The starting design is a 67-residue minibinder with three helices, set against immunodominant antigen B from Staphylococcus. Its first helix lies across the target's strands and reaches a neighbouring loop, the end of its second meets a strand backbone, and its third leans on the target's N-terminal region.

Target sequence: MKKFAKAMVVGGITLGTVLGFNVTEHNGVSNEAHAQTQTSQGYHYHYQGYTKSGGEFVLNHTFYKALKAGNVTFNGIKVNDQYQNGTSTTTKYDQTFNQVKGNTAAMIDFKVAPKKVSLEQVKDVYGDHYQYQQPLSKKQADKTEGLYGYTVGKGHITFHVTDGYVDHVTVS

Starting binder sequence: MKKLSFSEKIQFLDTVKYSFKSLDDVPPPEEFEEVYREFKKGKSEELEKKFEKLLKKVEKIIREKLQ

This is the structural model for those sequences.
Amino acid sequence: MKKFAKAMVVGGITLGTVLGFNVTEHNGVSNEAHAQTQTSQGYHYHYQGYTKSGGEFVLNHTFYKALKAGNVTFNGIKVNDQYQNGTSTTTKYDQTFNQVKGNTAAMIDFKVAPKKVSLEQVKDVYGDHYQYQQPLSKKQADKTEGLYGYTVGKGHITFHVTDGYVDHVTVS
Amino acid sequence: MKKLSFSEKIQFLDTVKYSFKSLDDVPPPEEFEEVYREFKKGKSEELEKKFEKLLKKVEKIIREKLQ
């Protein structure tokens, strides 16, 4: 019997974790990592500049900890899905920020350099508890292609993977 | 249908956007661009209902294509 999460692709297969209705069965408060509240001094990461010629910073231990704490800033804009009160989209350098208000945004979308960040490196840093989405056009998953989403404490990051390498990243 | 989290909505919309560009003759639902634009701007009346309609249409297309 196929899981409900698979219903939409093969008679009900989910779009991976997007329909998390059945797969998680949780009420969506599965973000328990956010309970780390005594770390008011939490880690911070301030990225500056363009991303399409690089991208290795997403593998950096300090970036990971800052993401976990909800304290990542890109070119002066702090990004976390707690900042869902903005109403505009803006581009700074080669990054697109959404739901922007002042110096906060709910999400950022950016390209990275080809073949700089491999899926294996992502798994080494972020672990094996990802939410995978295969391309909708495929009947069978090729795990070297697709979206790998991670919840990391207060932060979320999705890696867009083609041929085993990240070409695009979303942070929220 | 249960309400998707913000990150789950992002992942769904990104999946639709990037997956359908690999399909030669199957366009995404016409509602996709409106929902995606409104989601990125963070404000729209009845966005949740529009999202649910989009999700059902995407499911139908996938079922028909993969059946």

On the first helix, binder F6 nestles among target D81, Q84, Q99, A106, M107 and S172, while binder S19 and S22 hydrogen bond to the target loop at L136 and S137. Every structure and outcome here reflects a computer model's view of the interface rather than a laboratory measurement. Each design is compared with its parent, the best design so far.

The first design changes Q to W at position 11, in the first helix. The glutamine hydrogen bonds to the backbone of target Q131 and rests against Q133 and L147. The result is expected to be a stronger binder and becomes the parent. The binder repositions, and W11 spreads over target Q131, Y132, Q133, L147, G149 and T158. Glycine has no side chain, so G149 probably leaves a hollow that a broad ring can fill, repaying the lost hydrogen bond.

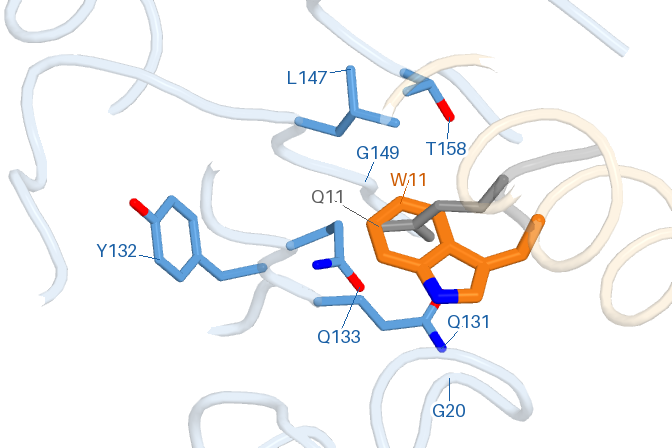
Q to W at position 11, with the old side chain in gray, the new one in orange and target residues including Q131, L147 and G149 in blue. The close-ups each come from a single predicted structure, whose polar contacts are dashed; the description keeps to bonds found in a majority of the models.

Next come S to D at position 22 and K to Y at position 65. Binder S22 ends the first helix, touching target P135 and bonding to the backbone of L136 and S137, while K65, in the third helix, has no regular partner. The pair is predicted to be advantageous, and both mutations carry forward. In an adjusted pose, D22 keeps the bonds to the loop backbone and also engages target S137 through its side chain; Y65 only grazes the loop. A carboxylate suits backbone amides and a serine hydroxyl, though its contribution is not isolated.

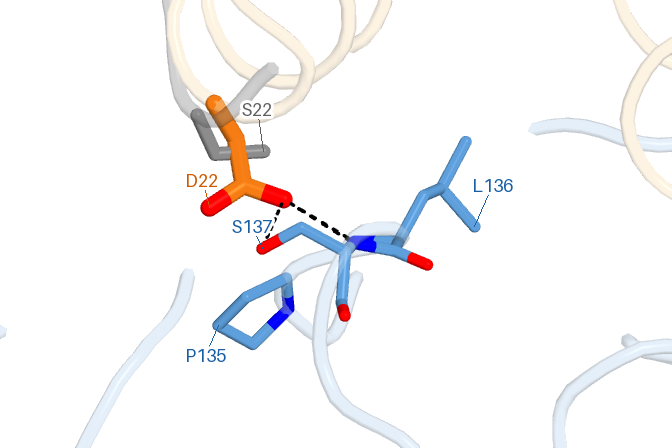
S to D at position 22, beside target P135, L136 and S137.

The following design combines W to Q at position 11 with Q to K at position 67. The tryptophan covers the target patch around G149, and the binder's terminal glutamine has no lasting contact. This design underperforms badly in silico. Q11 merely skims the target, K67 brushes target K2, and the binder moves, breaking the bonds from D22 to the loop backbone. Loss of the ring is the likely cause, given the first design.

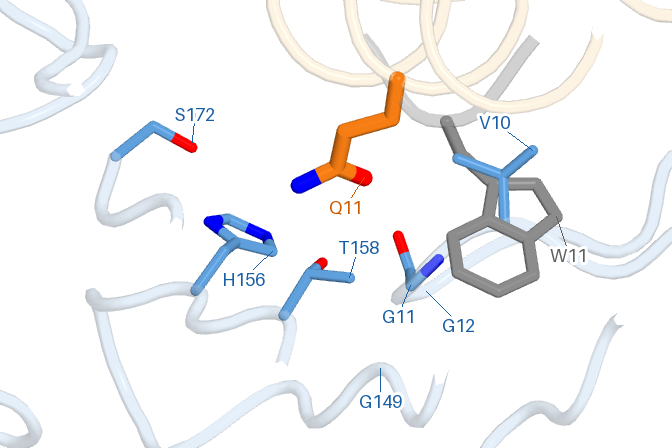
W to Q at position 11, with target G11, G149, H156, T158 and S172.

D to W at position 22 arrives with L to F at position 55. The aspartate holds the target's P135 to S137 loop, whereas L55, in the third helix, has no consistent contact in this parent. The combination is predicted to be very damaging. W22 touches only target P135 and F55 finds no partner, although binder K40 gains a salt bridge to target D109 in the altered pose. Tryptophan cannot accept hydrogen bonds as aspartate does, which plausibly accounts for the decline.

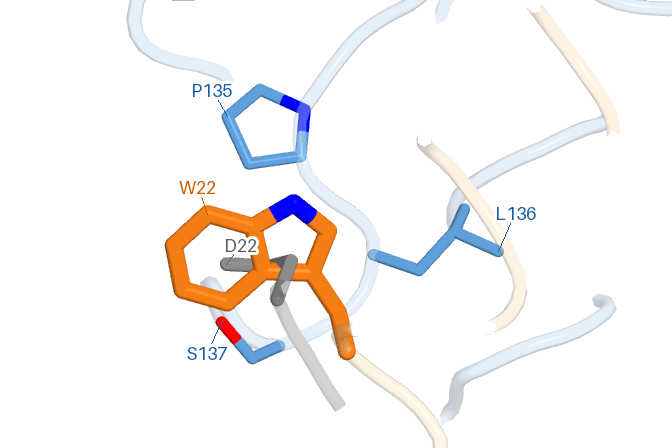
D to W at position 22, next to target P135, L136 and S137.

Three mutations now come together: W to M at position 11, T to Q at position 15 and K to R at position 40. In the parent, W11 lies over target G149 and its neighbours, T15 touches target Q133, and K40 meets target N98 and the backbone of Q99. The modelled interface deteriorates. Q15 adds hydrogen bonds to the target backbone at Q133 and Q134, and R40 reaches target M107, but M11 loses target Y132, Q133 and Y148. A flexible methionine may be a poor substitute for a flat ring.

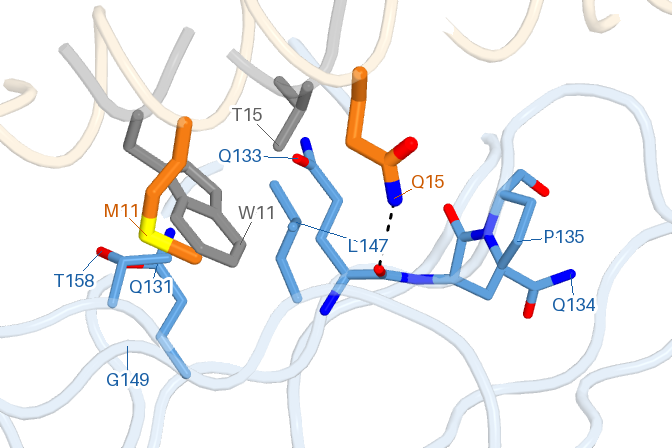
W to M at position 11 and T to Q at position 15, with target Q131, Q133, Q134, L147 and G149.

Y to E at position 18 replaces a first-helix ring that rests on target P135, G146 and L147. The mutation is predicted to be tolerated, with no clear gain, so the parent stays. E18 keeps contact with target L147 and hydrogen bonds to H160, but sits near the negative D167, and binder D22 loses its bonds to the loop backbone. Gains and losses may roughly cancel.

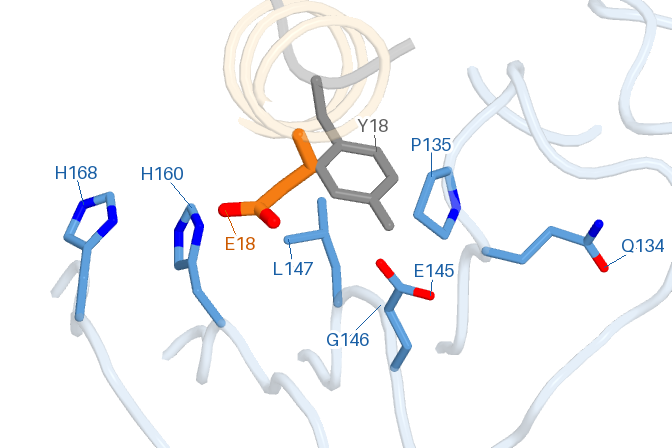
Y to E at position 18, among target P135, G146, L147 and H160.

Another design pairs V to P at position 16 with L to M at position 23. V16 sits in the first helix without a regular target partner; L23, in the loop just beyond, touches target L136 and S137. This is expected to be a much weaker binder. It cannot be placed reliably on the target, so its contacts are unknown. Proline lacks the amide hydrogen that a helix needs and may distort the main binding element.

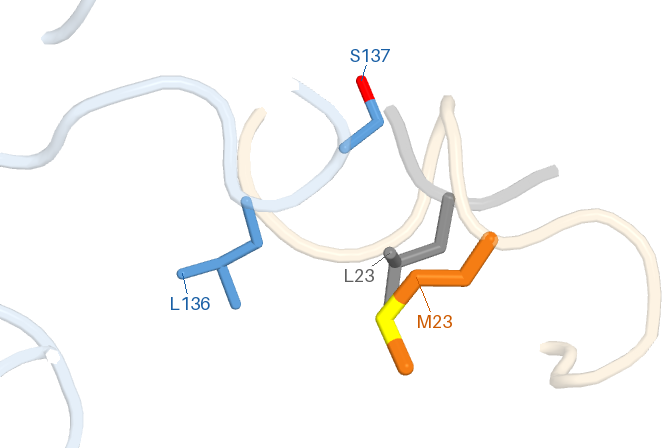
L to M at position 23, laid onto the parent's pose beside target L136 and S137.

The next design makes S to Y at position 7, E to L at position 52 and L to V at position 55. S7, early in the first helix, touches target H156, and neither third-helix residue has a persistent contact. The design outperforms its parent in silico, and all three mutations are kept. Y7 stays against target H156 and adds a hydrogen bond to Q131, while V55 brushes target L19 and L52 remains free. Tyrosine's longer reach is an appealing explanation, though the other mutations may contribute.

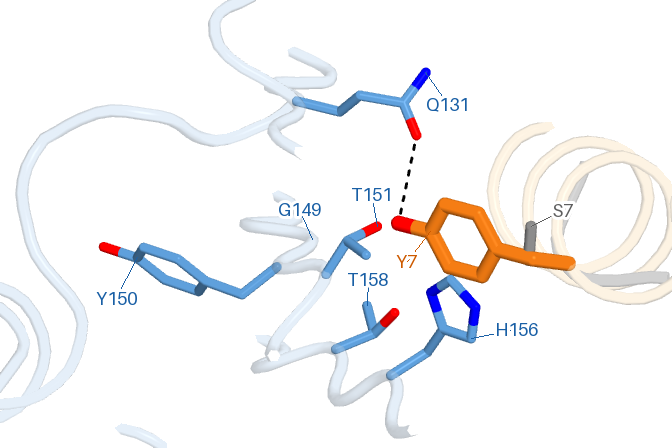
S to Y at position 7, with target Q131, H156 and nearby strand residues.

S to A at position 19 removes a hydroxyl from a first-helix residue lying against target L136. The mutation is predicted to destabilize the complex. A19 still touches L136 and gains a backbone hydrogen bond to it, while binder D22 slips off target P135. These contacts do not clearly explain the result.

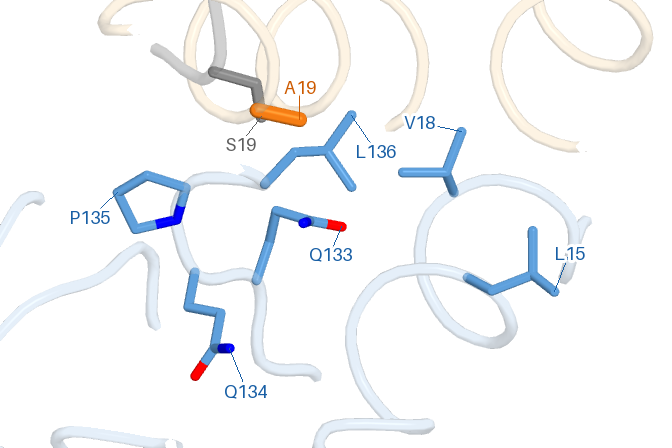
S to A at position 19, near target Q134, P135 and L136.

I to A at position 10, F to G at position 12 and F to R at position 39 are tried together. I10 touches target M107, F12 lies against target V18 and L19, and the backbone of F39, in the second helix, bonds to target Q99. The modelled interface deteriorates sharply, leaving no trustworthy binding arrangement. Lost hydrophobic surface, a helix loosened by glycine and a fold disturbed by arginine could each play a part.

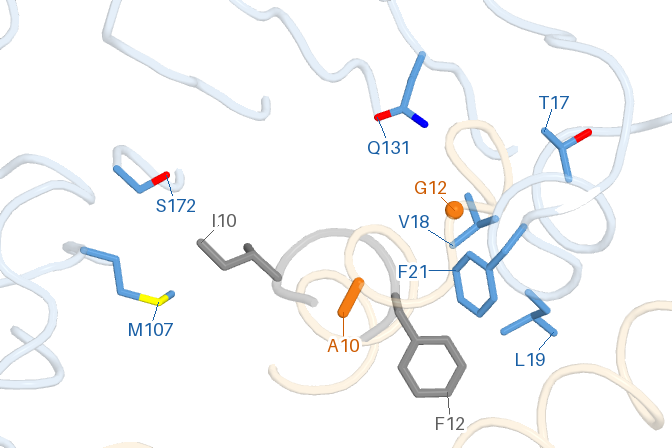
I to A at position 10 and F to G at position 12, overlaid on the parent's pose with target V18, L19 and M107.

Another trio is Y to R at position 7, D to S at position 22 and K to G at position 43. Y7 engages target Q131 and H156, D22 bonds to the target backbone at L136 and S137, and the loop residue K43 touches target Q84. Together they are predicted to be highly damaging. With the binder displaced, R7 forms a salt bridge to target D81 and a hydrogen bond to the K154 backbone, but S22 and G43 make only glancing contact. Releasing the target loop may cost more than the new charge pair returns.

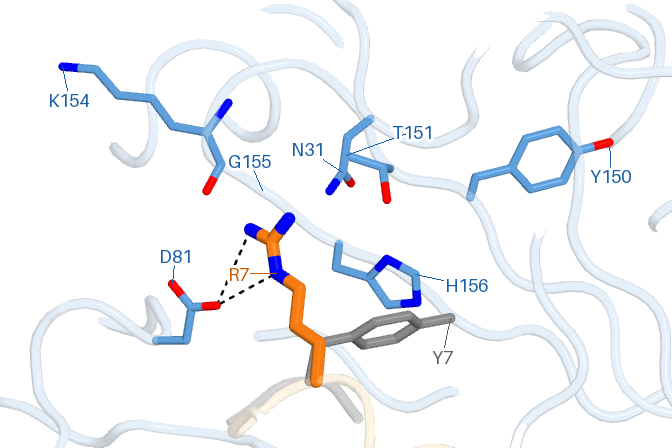
Y to R at position 7, with target D81, K154 and H156.

V to A at position 16 is combined with Y to F at position 18. The valine has no settled contact, and the tyrosine lies on target P135, G146 and L147. The modelled interface improves, making this the new parent. F18 touches the same residues, A16 lightly meets target L15, and binder W11 regains target Y148. The hydroxyl appears dispensable, and alanine favors a helix more than valine does, so either mutation could be responsible.

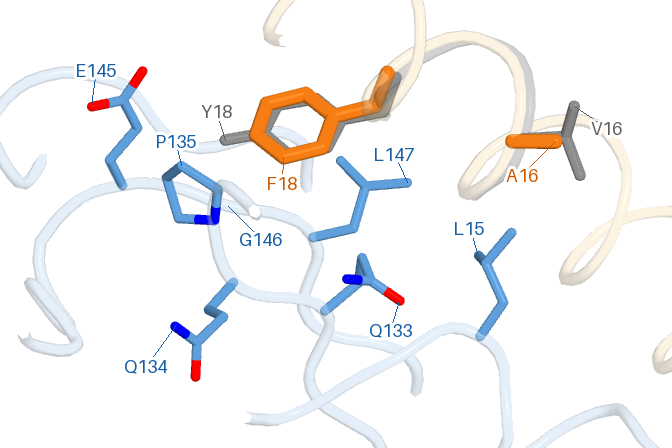
Y to F at position 18 and V to A at position 16, with target L15, P135, G146 and L147.

On this parent, D to W at position 22 is paired with L to F at position 23. Both original residues contact target L136 and S137, with the aspartate supplying hydrogen bonds. A far weaker binder is expected. W22 lies against target P135 and E145, F23 keeps only target L136, and binder W11 loses some contacts as the binder resettles. As with the earlier tryptophan here, bulk seems unable to replace hydrogen bonds to the loop.

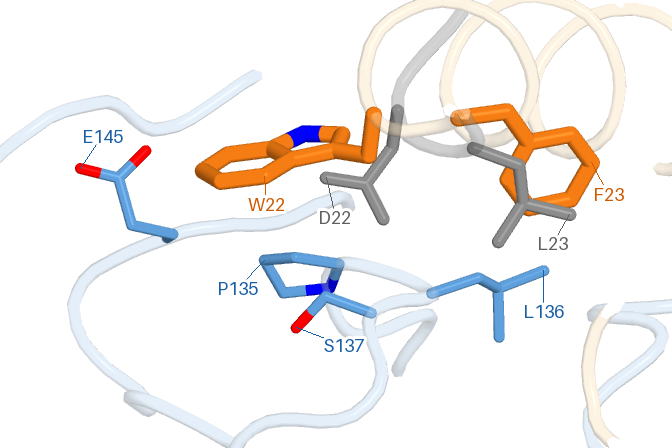
D to W at position 22 and L to F at position 23, beside target P135, L136, S137 and E145.

Next are E to I at position 8 and G to S at position 42. E8, in the first helix, touches target H26, and the loop residue G42 skims target G86 and Q99. The pair is predicted to destabilize the complex severely, and no dependable placement emerges. Those modest parent contacts do not explain so large an effect; perhaps the binder's loop needs a backbone shape that glycine adopts most easily.

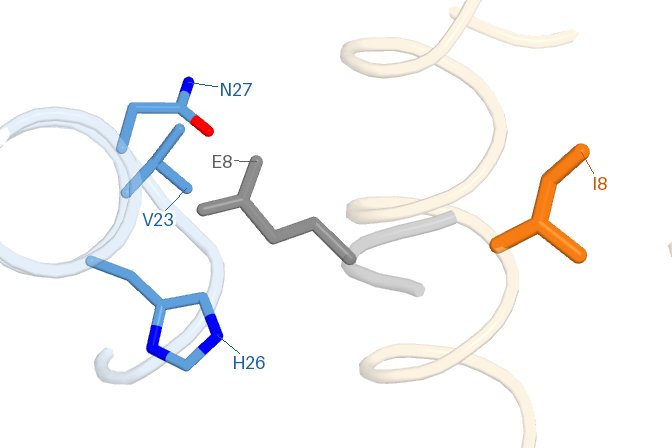
E to I at position 8, superimposed on the parent's pose near target V23, H26 and N27.

F to H at position 6 and F to M at position 12 alter two rings on the first helix. F6 occupies the target site around A106 and M107, and F12 touches target V18. The design underperforms in silico. H6 hydrogen bonds to target Q99 and keeps Q84 and A106 but gives up D81, M107 and S172, while M12 has no lasting contact. Reduced hydrophobic packing at either position is a likely reason.

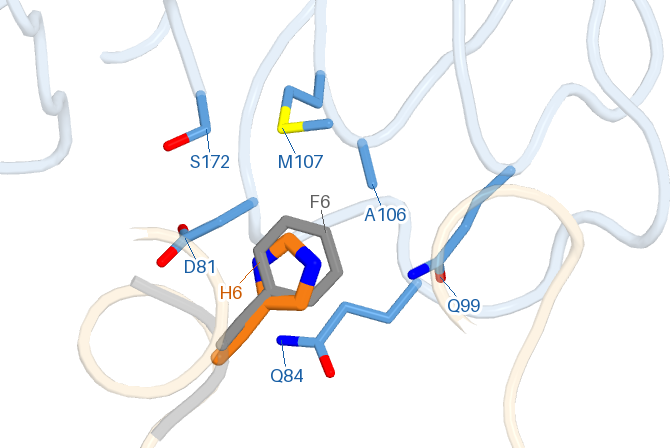
F to H at position 6, among target D81, Q84, Q99, A106, M107 and S172.

I to N at position 10 changes only the first-helix residue that rests on target M107. This design is expected to be a weaker binder. N10 still meets M107, but the binder moves, and its F6 loses target Q99 and S172. A polar amide is probably a poorer neighbour for methionine than isoleucine is, even when the contact survives.

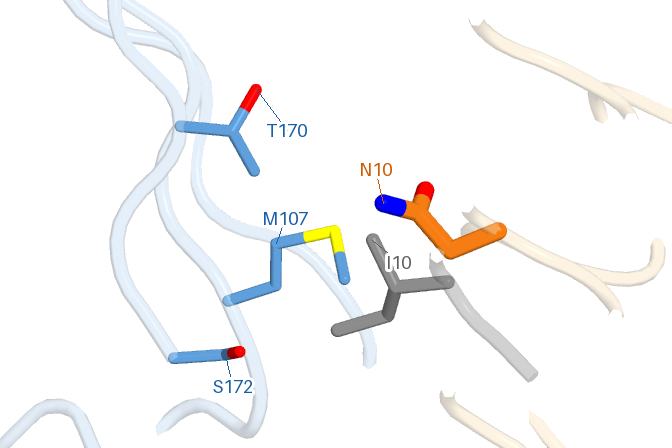
I to N at position 10, with target M107, T170 and S172.

E to P at position 8 replaces the glutamate that touches target H26. The design underperforms by a wide margin in silico. P8 makes only faint contact with target T17, V18 and L19, and in the changed pose binder Y7 loses its bond to target Q131 while W11 leaves target V18 and Y132. Proline may deform the helix between these two aromatic residues.

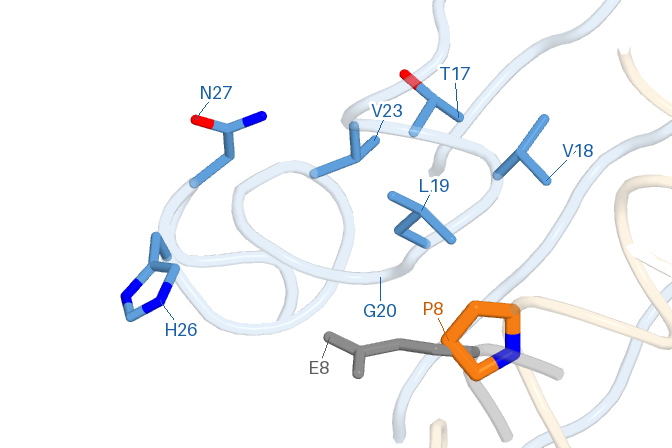
E to P at position 8, near target T17, V18, L19 and H26.

D to A at position 14 comes with F to L at position 39. D14, in the first helix, touches target H160 and sits near the similarly charged D109; the F39 backbone bonds to target Q99. The pair is predicted to be severely damaging, with no reliable bound arrangement. Any relief of charge repulsion seems outweighed, perhaps because D14 matters to H160 or because F39 supports the binder's fold.

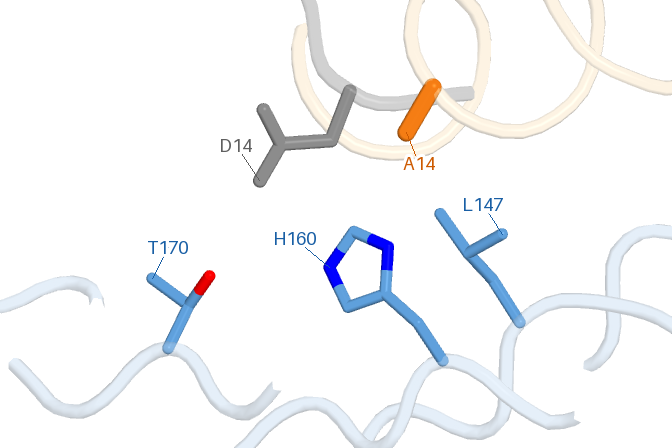
D to A at position 14, placed on the parent's pose with target L147, H160 and T170.

The best design overall is the one that introduced A16 and F18, which also inherits Y7, W11, D22, L52, V55 and Y65. It is expected to be a much stronger binder than the starting design, and its interface is modelled with confidence.

Final binder sequence: MKKLSFYEKIWFLDTAKFSFKDLDDVPPPEEFEEVYREFKKGKSEELEKKFLKLVKKVEKIIREYLQ

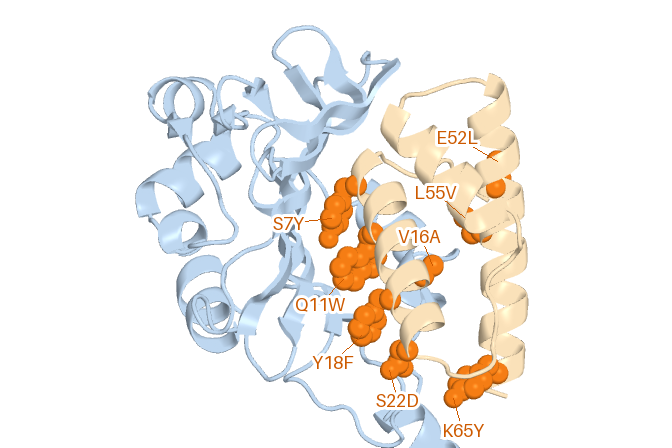
The whole final complex, with the target in pale blue, the binder in pale orange and side chains that differ from the start as orange spheres.

Against this target, the predictions favor an intact first helix that lays aromatic and hydrophobic side chains across the strands. The clearest preferences, each tested alone, are tryptophan over glutamine at position 11, covering target L147 and G149; isoleucine over asparagine at 10, against target M107; and serine over alanine at 19, beside target L136. Combined mutations suggest phenylalanine at 6 near target A106, tyrosine at 7 for target Q131 and H156, and aspartate at 22 to hydrogen bond with the target loop at L136 and S137. Position 18 is more permissive: phenylalanine features in the best design, but glutamate is tolerated in place of tyrosine. Binder residues 39 to 41 complete the interface through backbone hydrogen bonds to target Q99, T87 and S88.

The predictions disfavor designs with proline in the first helix, tryptophan at 22, or smaller or more polar side chains at 6, 10, 11 and 12. They also suggest caution at 8, 14, 39 and 42, where combined mutations leave the binder without a clear placement. A new hydrogen bond or salt bridge is no guarantee of a better modelled interface, especially when it comes at the expense of packing on the strands or the hold on the loop.